# Nanobody variants against a Demequina leucine rich repeat variant

The target was a leucine rich repeat variant from Demequina, possibly a single domain of it.

Target sequence: MLNESRPGAPGPLDPSLSDNDLAQLARSDEAKVRAGAAAHPNTPLTLILKLARDEANSVRAGVARNPRRDIPEEVFRELASDKAPDVVFALIANDAVPDSVIARVMRGKHKDAIGPAKARLAKKGGGMTGLLGALRS

Starting nanobody (VHH), numbered sequentially along the chain: QVQLQESGGGLVQPGGSLRLSCAASGSIIDIGMMGWYRQPPGKQREWVATILNVTRKIYADSVKGRFAISRDNAKNTVYLQMNDLKPEDTAVYYCNAFSDFGLSWGQGTQVTVSS

Predicted starting complex, target first:
């Protein structure tokens, strides 16, 4: 049992975790632990790419909400078609995800995500201009 | 797990107002996005409004100008102020929230607009 639920306890978002620590978390048998590594801003990119194809929805959602700006757009694009609603909602919540990817969520199969995706895209210039730019991607 | 509890529904006359609340509890650290949806009788659930962060709000066209979403981040609570209510606003209203623990849905609260 991890101590993350206690106030002040170290956890997956601990900025002092080394690359080796993060690699060990990424290999855990427990999806919850791998998801923490997937979302951690310091997890090496090679591990992020592996975790993006993890069997567990929660791990892929962790990649989808990872704040790194250097995750290839194609990774997020593949996640935009994910079967799990948690993954597509994670993309919408992540400011690092390009508007072109959010537009794919809006055209996707998760009906509950369409409104939130519109809300996200509306910030880009307000109204039609921002939305039209995202849809052309 | 995040648990969501809606409240504030009820019976109101056309033109009236209601304020819905949705309080999040459980194992949460940071909720990034909250929203309201509704399911009218015999129809599919439809989106009403989303609040992404403190200032970013957007609404479905059918409620724009009549409904206002807001949140109190300290209480992890989202609100829906519903003004100028119409019979077509009759529905079960659901909130949802997205957090580190994924997407969570409330159980719903009934809003009935009828003379």
């Amino acid at each position: 049992m991890l101590n993350e639920s206690r106030p002040g306890a170290p956890g997956p978002l601990d900025p002092s975790l080394s690359d080796n620590d993060l690699a060990q978390l990424a290999r855990s048998d427990e999806a919850k632990v791998r998801a923490g590594a997937a979302a951690h801003p310091n997890t090496p990119l090679t591990l992020i790419l592996k975790l993006a194809r993890d069997e567990a929805n929660s791990v892929r959602a962790g990649v989808a909400r990872n704040p790194r700006r250097d995750i290839p757009e194609e990774v997020f694009r593949e996640l935009a078609s994910d079967k799990a609603p948690d993954v597509v909602f994670a993309l919408i919540a992540n400011d690092a995800v390009p508007d072109s990817v959010i537009a794919r969520v809006m055209r996707g199969k998760h009906k509950d995500a369409i409104g939130p995706a519109k809300a996200r895209l509306a910030k880009k210039g307000g109204g039609m201009t921002g939305l039209l730019g995202a849809l052309r991607s | 797990q995040v648990q969501l509890q809606e409240s504030g529904g009820g019976l109101v006359q056309p033109g009236g107002s209601l304020r819905l609340s949705c309080a999040a509890s459980g194992s949460i650290i940071d909720i990034g996005m909250m929203g309201w949806y509704r399911q009218p009788p015999g129809k599919q659930r439809e989106w009403v409004a989303t609040i992404l962060n403190v200032t970013r709000k957007i609404y479905a066209d059918s409620v724009k100008g009549r409904f206002a979403i807001s949140r109190d981040n300290a209480k992890n609570t989202v609100y829906l102020q519903m003004n100028d209510l119409k019979p077509e606003d009759t529905a079960v209203y659901y909130c949802n929230a997205f957090s580190d623990f994924g997407l969570s849905w409330g159980q719903g609260t009934q809003v009935t607009v009828s003379s």

All structures and binding effects described here were computed, and none was measured.

## N96T

The change N96T, in the binder's CDR3, was predicted to diminish binding. N96 had only grazed target F89, and the shorter threonine kept no consistent contact with the target. Binder D100 gained a backbone hydrogen bond to target R65, so the contacts did not explain the decline. The starting design remained the parent sequence, the best so far and the basis for the next variant.

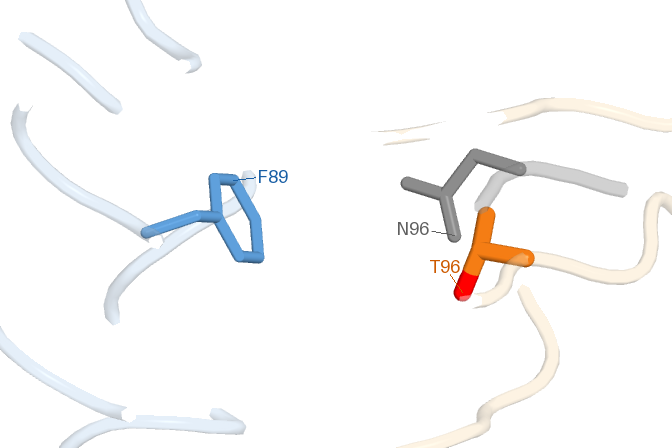
Binder N96T near target F89, with the old side chain in gray, the new one in orange and the target residue in blue. These views use one predicted model apiece and draw its polar contacts as dashes; the description keeps to bonds found in a majority of the models.

## L103R

L103R, also in CDR3, was predicted to destabilize the complex severely. L103 had rested against target F89 while its backbone hydrogen-bonded to target D86. With arginine there, the binder could not be placed reliably on the target. Although D86 offered an opposite charge nearby, the ring of F89 probably favored a compact hydrocarbon neighbor over a long, charged one. The change was dropped.

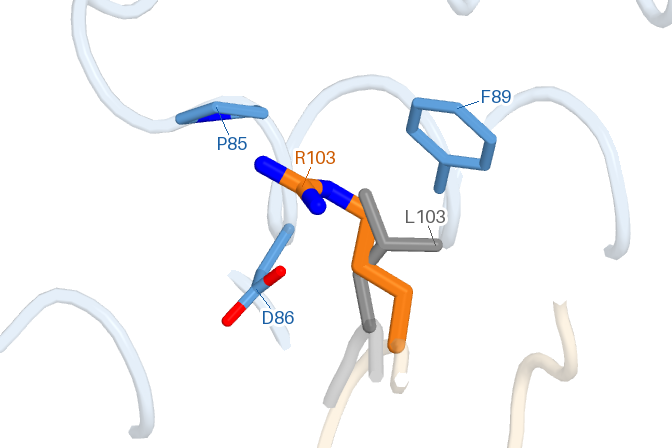
Binder L103R beside target P85, D86 and F89.

## M33D+T50Y+F98L

Together, M33D+T50Y+F98L were predicted to diminish binding sharply. In the parent sequence, M33 in CDR1 lay against target F89, I92 and A93, and T50 in CDR2 met target P116 and A119. F98 in CDR3 covered target D86, F89, A90 and A93.

The variant had no dependable bound arrangement. Burying aspartate against a nonpolar patch could have been costly, as could the bulk of tyrosine, but this variant did not separate the effects. The parent sequence was retained.

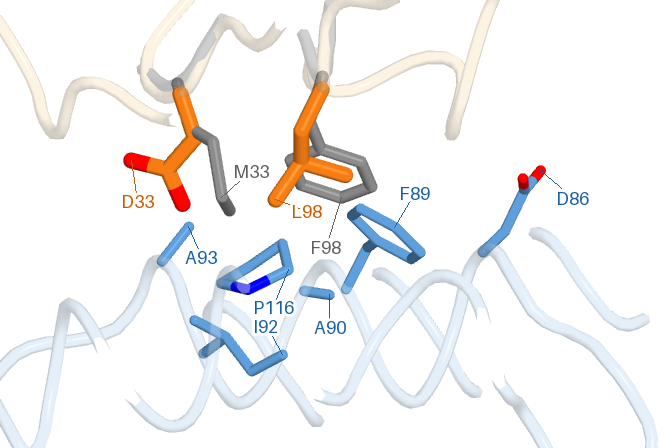
Binder F98L and M33D, overlaid on the parent's pose, with target D86, F89, A90, I92, A93 and P116.

## L52R+D100L+L103Q

The variant L52R+D100L+L103Q was predicted to destabilize the complex greatly. Binder L52 in CDR2 had contacted target A119 and R120, D100 had formed a salt bridge with target R65, and L103 had engaged target D86 and F89. The variant's position on the target was too uncertain to assign new contacts. Repulsion from R120, loss of the salt bridge and a polar group beside F89 were all possible causes. None of these changes was kept.

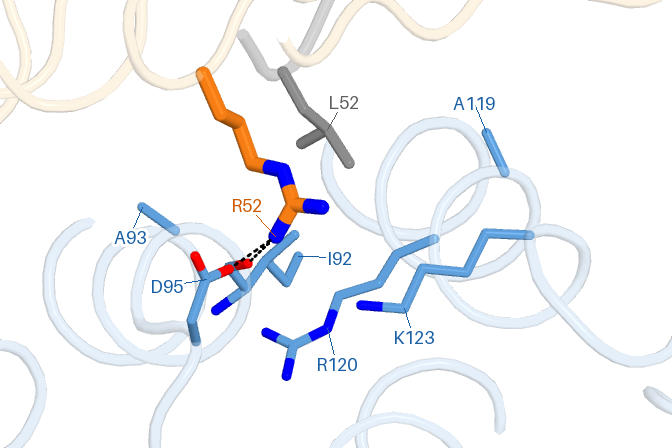
Binder L52R with target I92, A93, D95, A119, R120 and K123.

## G32A

In CDR1, G32A was predicted to boost binding. Glycine had made no lasting contact, whereas alanine lightly touched target A93. Binder R56 also came close to target R120, a pairing of positive charges unlikely to help. The added methyl group may have extended the nonpolar contact or restrained the loop, since alanine allows fewer backbone conformations than glycine. This variant became the parent sequence.

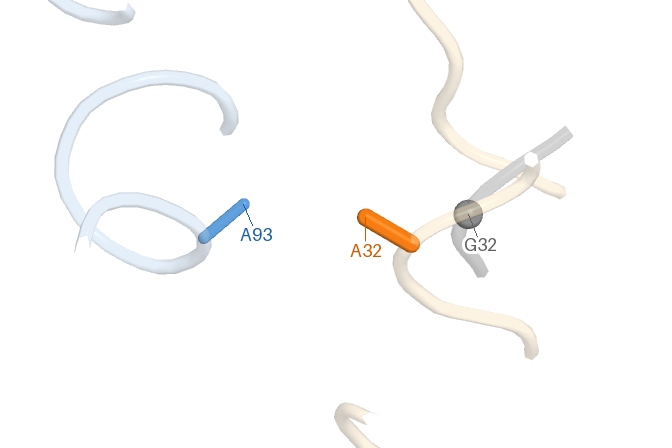
Binder G32A next to target A93.

## F98L

On its own, F98L left predicted binding about the same. Leucine kept the contacts with target F89 and A90 but did not reach D86 or A93. Elsewhere, binder W47 gained contact with target P116 and A119, and the backbone of binder K57 hydrogen-bonded to target K123. Binder M33 lost target I92 and P116, and binder T50 also lost P116.

These shifts may have offset one another. An aromatic ring appeared dispensable at position 98, which pointed toward the other changes as the trouble in M33D+T50Y+F98L. The parent sequence kept F98.

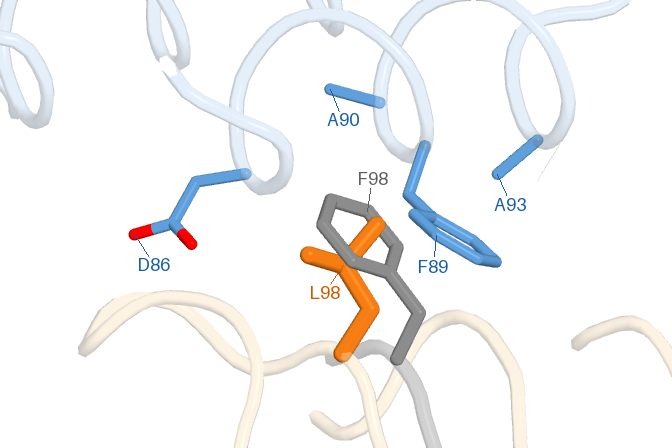
Binder F98L with target D86, F89, A90 and A93.

## L103F

The change L103F was predicted to diminish binding substantially. Phenylalanine still lay against target F89, but the backbone hydrogen bond to target D86 disappeared. The larger, rigid ring may have displaced the binder's main chain, suggesting that this site depended on shape as well as hydrophobicity. L103 stayed.

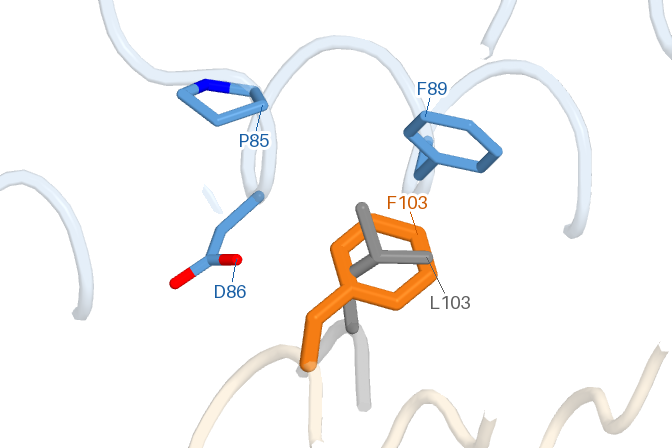
Binder L103F near target P85, D86 and F89.

## G102K

G102K, in CDR3, was predicted to stabilize the complex. Like the glycine before it, lysine only brushed target D86, so a direct salt bridge was not the evident explanation. The differences lay in its neighbors: binder F98 gained contact with target R65, and binder F101 settled against target A35 and A39. Meanwhile, binder D100 lost its salt bridge to R65.

Replacing glycine may have reshaped the loop, with the added packing outweighing the lost charge pair. G102K joined G32A in the parent sequence.

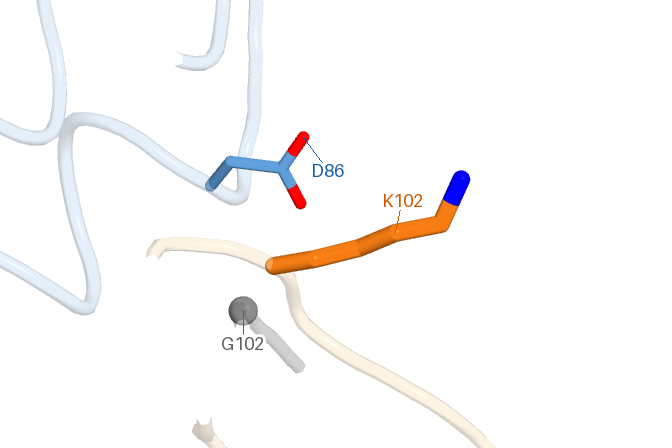
Binder G102K beside target D86.

## L52I+F98V+L103Y

Combining L52I+F98V+L103Y was predicted to diminish binding markedly. Binder residue 52 moved from target R120 to A93. V98 retained only target F89, giving up R65, D86 and A90, while Y103 contacted target P85, D86 and F89 and preserved the backbone hydrogen bond.

Binder A32 gained packing against target R65, as did binder I58 against target P116 and K123. However, binder M33 lost target I92, and binder R56 no longer lay against K123. Thinner coverage of the target helix carrying F89 was a plausible cause, though no single change could be blamed. The variant was set aside.

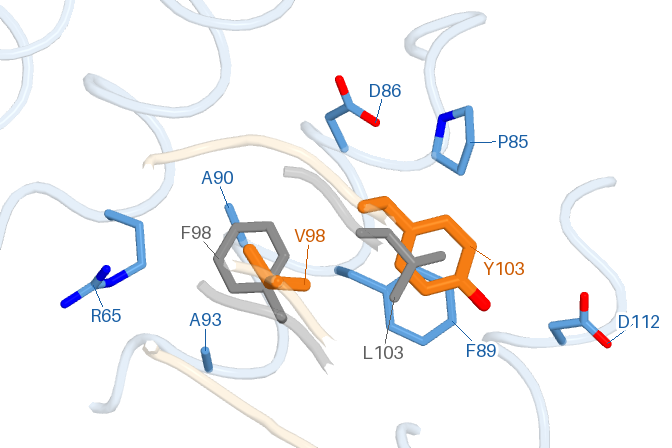
Binder L103Y and F98V with target R65, P85, D86, F89, A90, A93 and D112.

## A32Y+T50F+N53D

With A32Y+T50F+N53D, the complex was predicted to be strongly destabilized. Y32 leaned on target R65, where alanine had only grazed R65 and A93. F50 pressed against target F89 and P116, replacing threonine's faint touch on P116. In CDR2, D53 lost the marginal contact that asparagine had made with target D95.

Binder M33 also lost target I92 and A93, and binder Q44 lost its hydrogen bond to target K111. The new rings may have wedged the surfaces apart, and D53 may have been repelled by D95. The parent sequence was unchanged.

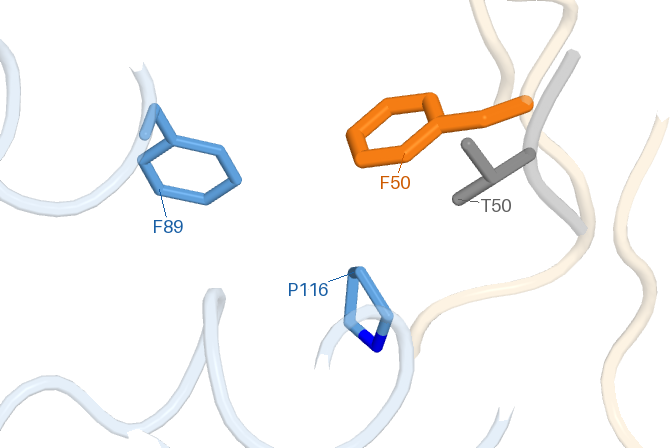
Binder T50F with target F89 and P116.

## M33I+I58G+D100G

The combination M33I+I58G+D100G was predicted to boost binding. I33 kept methionine's contacts with target F89, I92 and A93, though not P116. In CDR2, G58 barely reached target A119, against which isoleucine had packed. D100 had only skimmed target K32, whereas G100 formed a backbone hydrogen bond to target R65. Binder F101 lost contact with target S58.

Isoleucine may have covered the nonpolar patch with less loss of side-chain freedom, and glycine may have eased the backbone toward R65. Their separate contributions were unresolved, and all three changes entered the parent sequence.

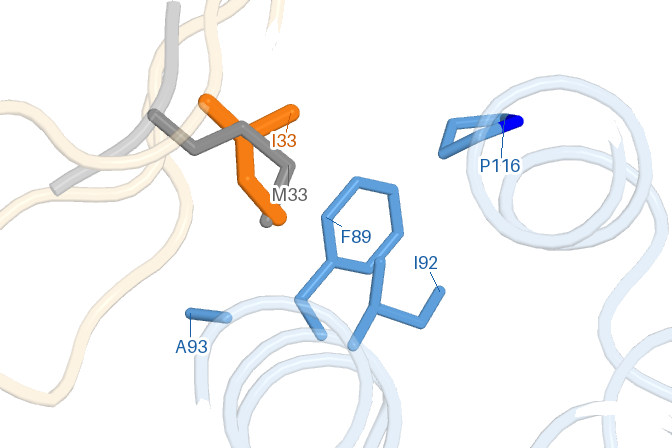
Binder M33I with target F89, I92, A93 and P116.

## D30E

Predicted binding was essentially unaffected by D30E in CDR1. D30 had formed a salt bridge with target R65, while the longer glutamate made only a glancing contact. The bridge therefore seemed to contribute little net stability, perhaps because pairing charges costs them some hydration. D30 was retained.

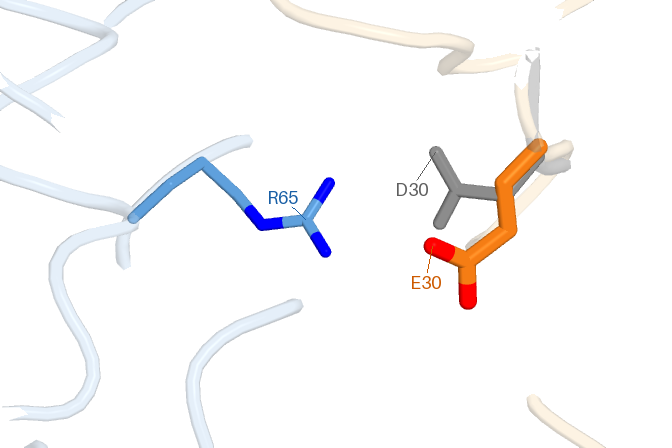
Binder D30E next to target R65.

## G100I

G100I was predicted to destabilize the complex. The backbone hydrogen bond to target R65 survived, but neighboring binder F101 lost its contact with R65 and gained one with target S58. A bulky, branched side chain may have shifted the loop and drawn the ring into a less favorable position. The parent sequence kept glycine.

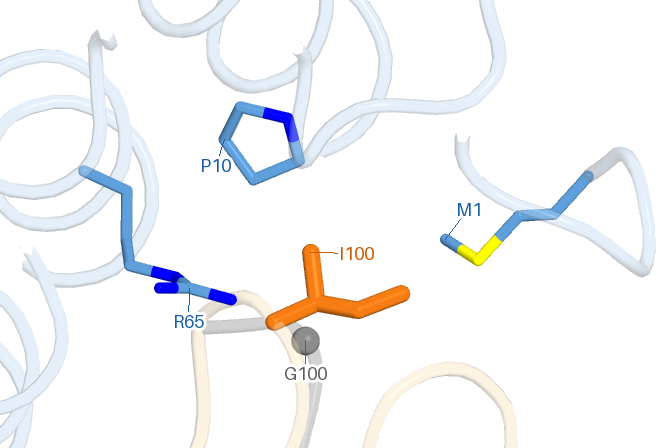
Binder G100I with target M1, P10 and R65.

## T50Y

Made alone, T50Y was predicted to diminish binding greatly. Tyrosine contacted target P116 and A119 just as threonine had. Binder W47 even gained target A119, and binder F101 gained target S58, so the contacts did not account for the loss. Limited room was a reasonable inference, consistent with both earlier combinations that put an aromatic residue here. T50 stayed.

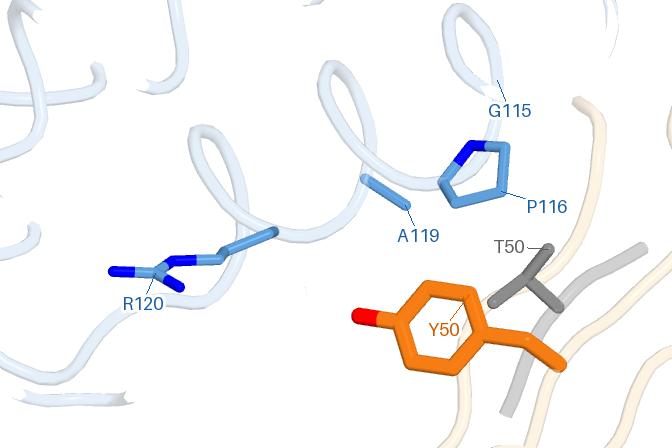
Binder T50Y with target G115, P116, A119 and R120.

## T55A

T55A, in CDR2, was predicted to be roughly neutral for binding. Neither threonine nor alanine made a persistent contact with the target. Binder R56 no longer sat close to the similarly charged target K123, but this brought no evident benefit. The change was not carried forward.

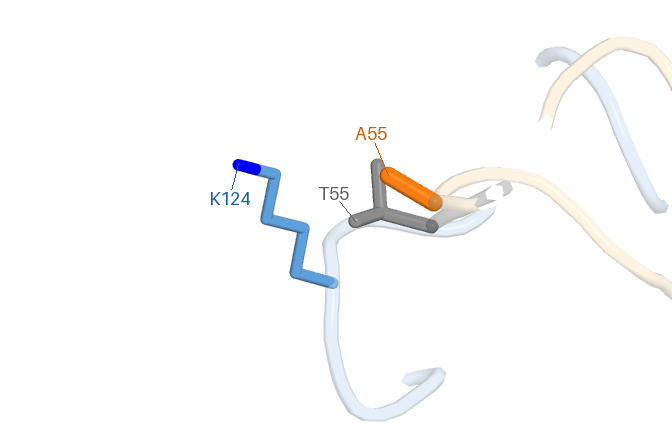
Binder T55A with target K124.

## The final sequence and the target's preferences

The best design overall carried G32A+M33I+I58G+D100G+G102K. It was predicted to bind far better than the starting nanobody, and its interface was modelled with confidence.

Final sequence: QVQLQESGGGLVQPGGSLRLSCAASGSIIDIAIMGWYRQPPGKQREWVATILNVTRKGYADSVKGRFAISRDNAKNTVYLQMNDLKPEDTAVYYCNAFSGFKLSWGQGTQVTVSS

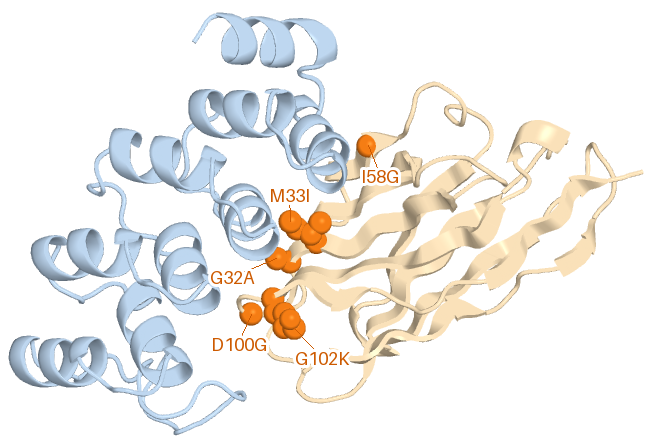
The whole final complex, with the target in pale blue, the binder in pale orange and the side chains that differ from the start as orange spheres.

The predictions favored well-fitted hydrophobic side chains over target F89, A90, I92 and A93, supplied by binder positions 33, 98 and 103. Isoleucine or methionine served at 33, and phenylalanine or leucine at 98. Position 103 favored leucine, which combined packing against F89 with a backbone hydrogen bond to target D86.

Around target R65, the favored arrangement had a backbone hydrogen bond from binder G100, with binder F101 spread across target A35, A39, A61, G62 and R65. Alanine at binder position 32 and lysine at 102 each improved on glycine despite little direct contact. Salt bridges to R65 appeared expendable.

Along the target helix running through D112 and A119, the predictions favored a small residue, threonine, at binder position 50, with W47 and L52 providing nearby packing. Binder framework residues Y37, R45 and W105 held target D112 in both the starting and final models, although their importance was never tested.

The predictions argued against aromatic bulk at binder position 50, arginine or phenylalanine at 103, isoleucine at 100 and threonine at 96. Charged residues at 33, 52 or 53 and valine at 98 also warranted caution, but that evidence came only from combined changes.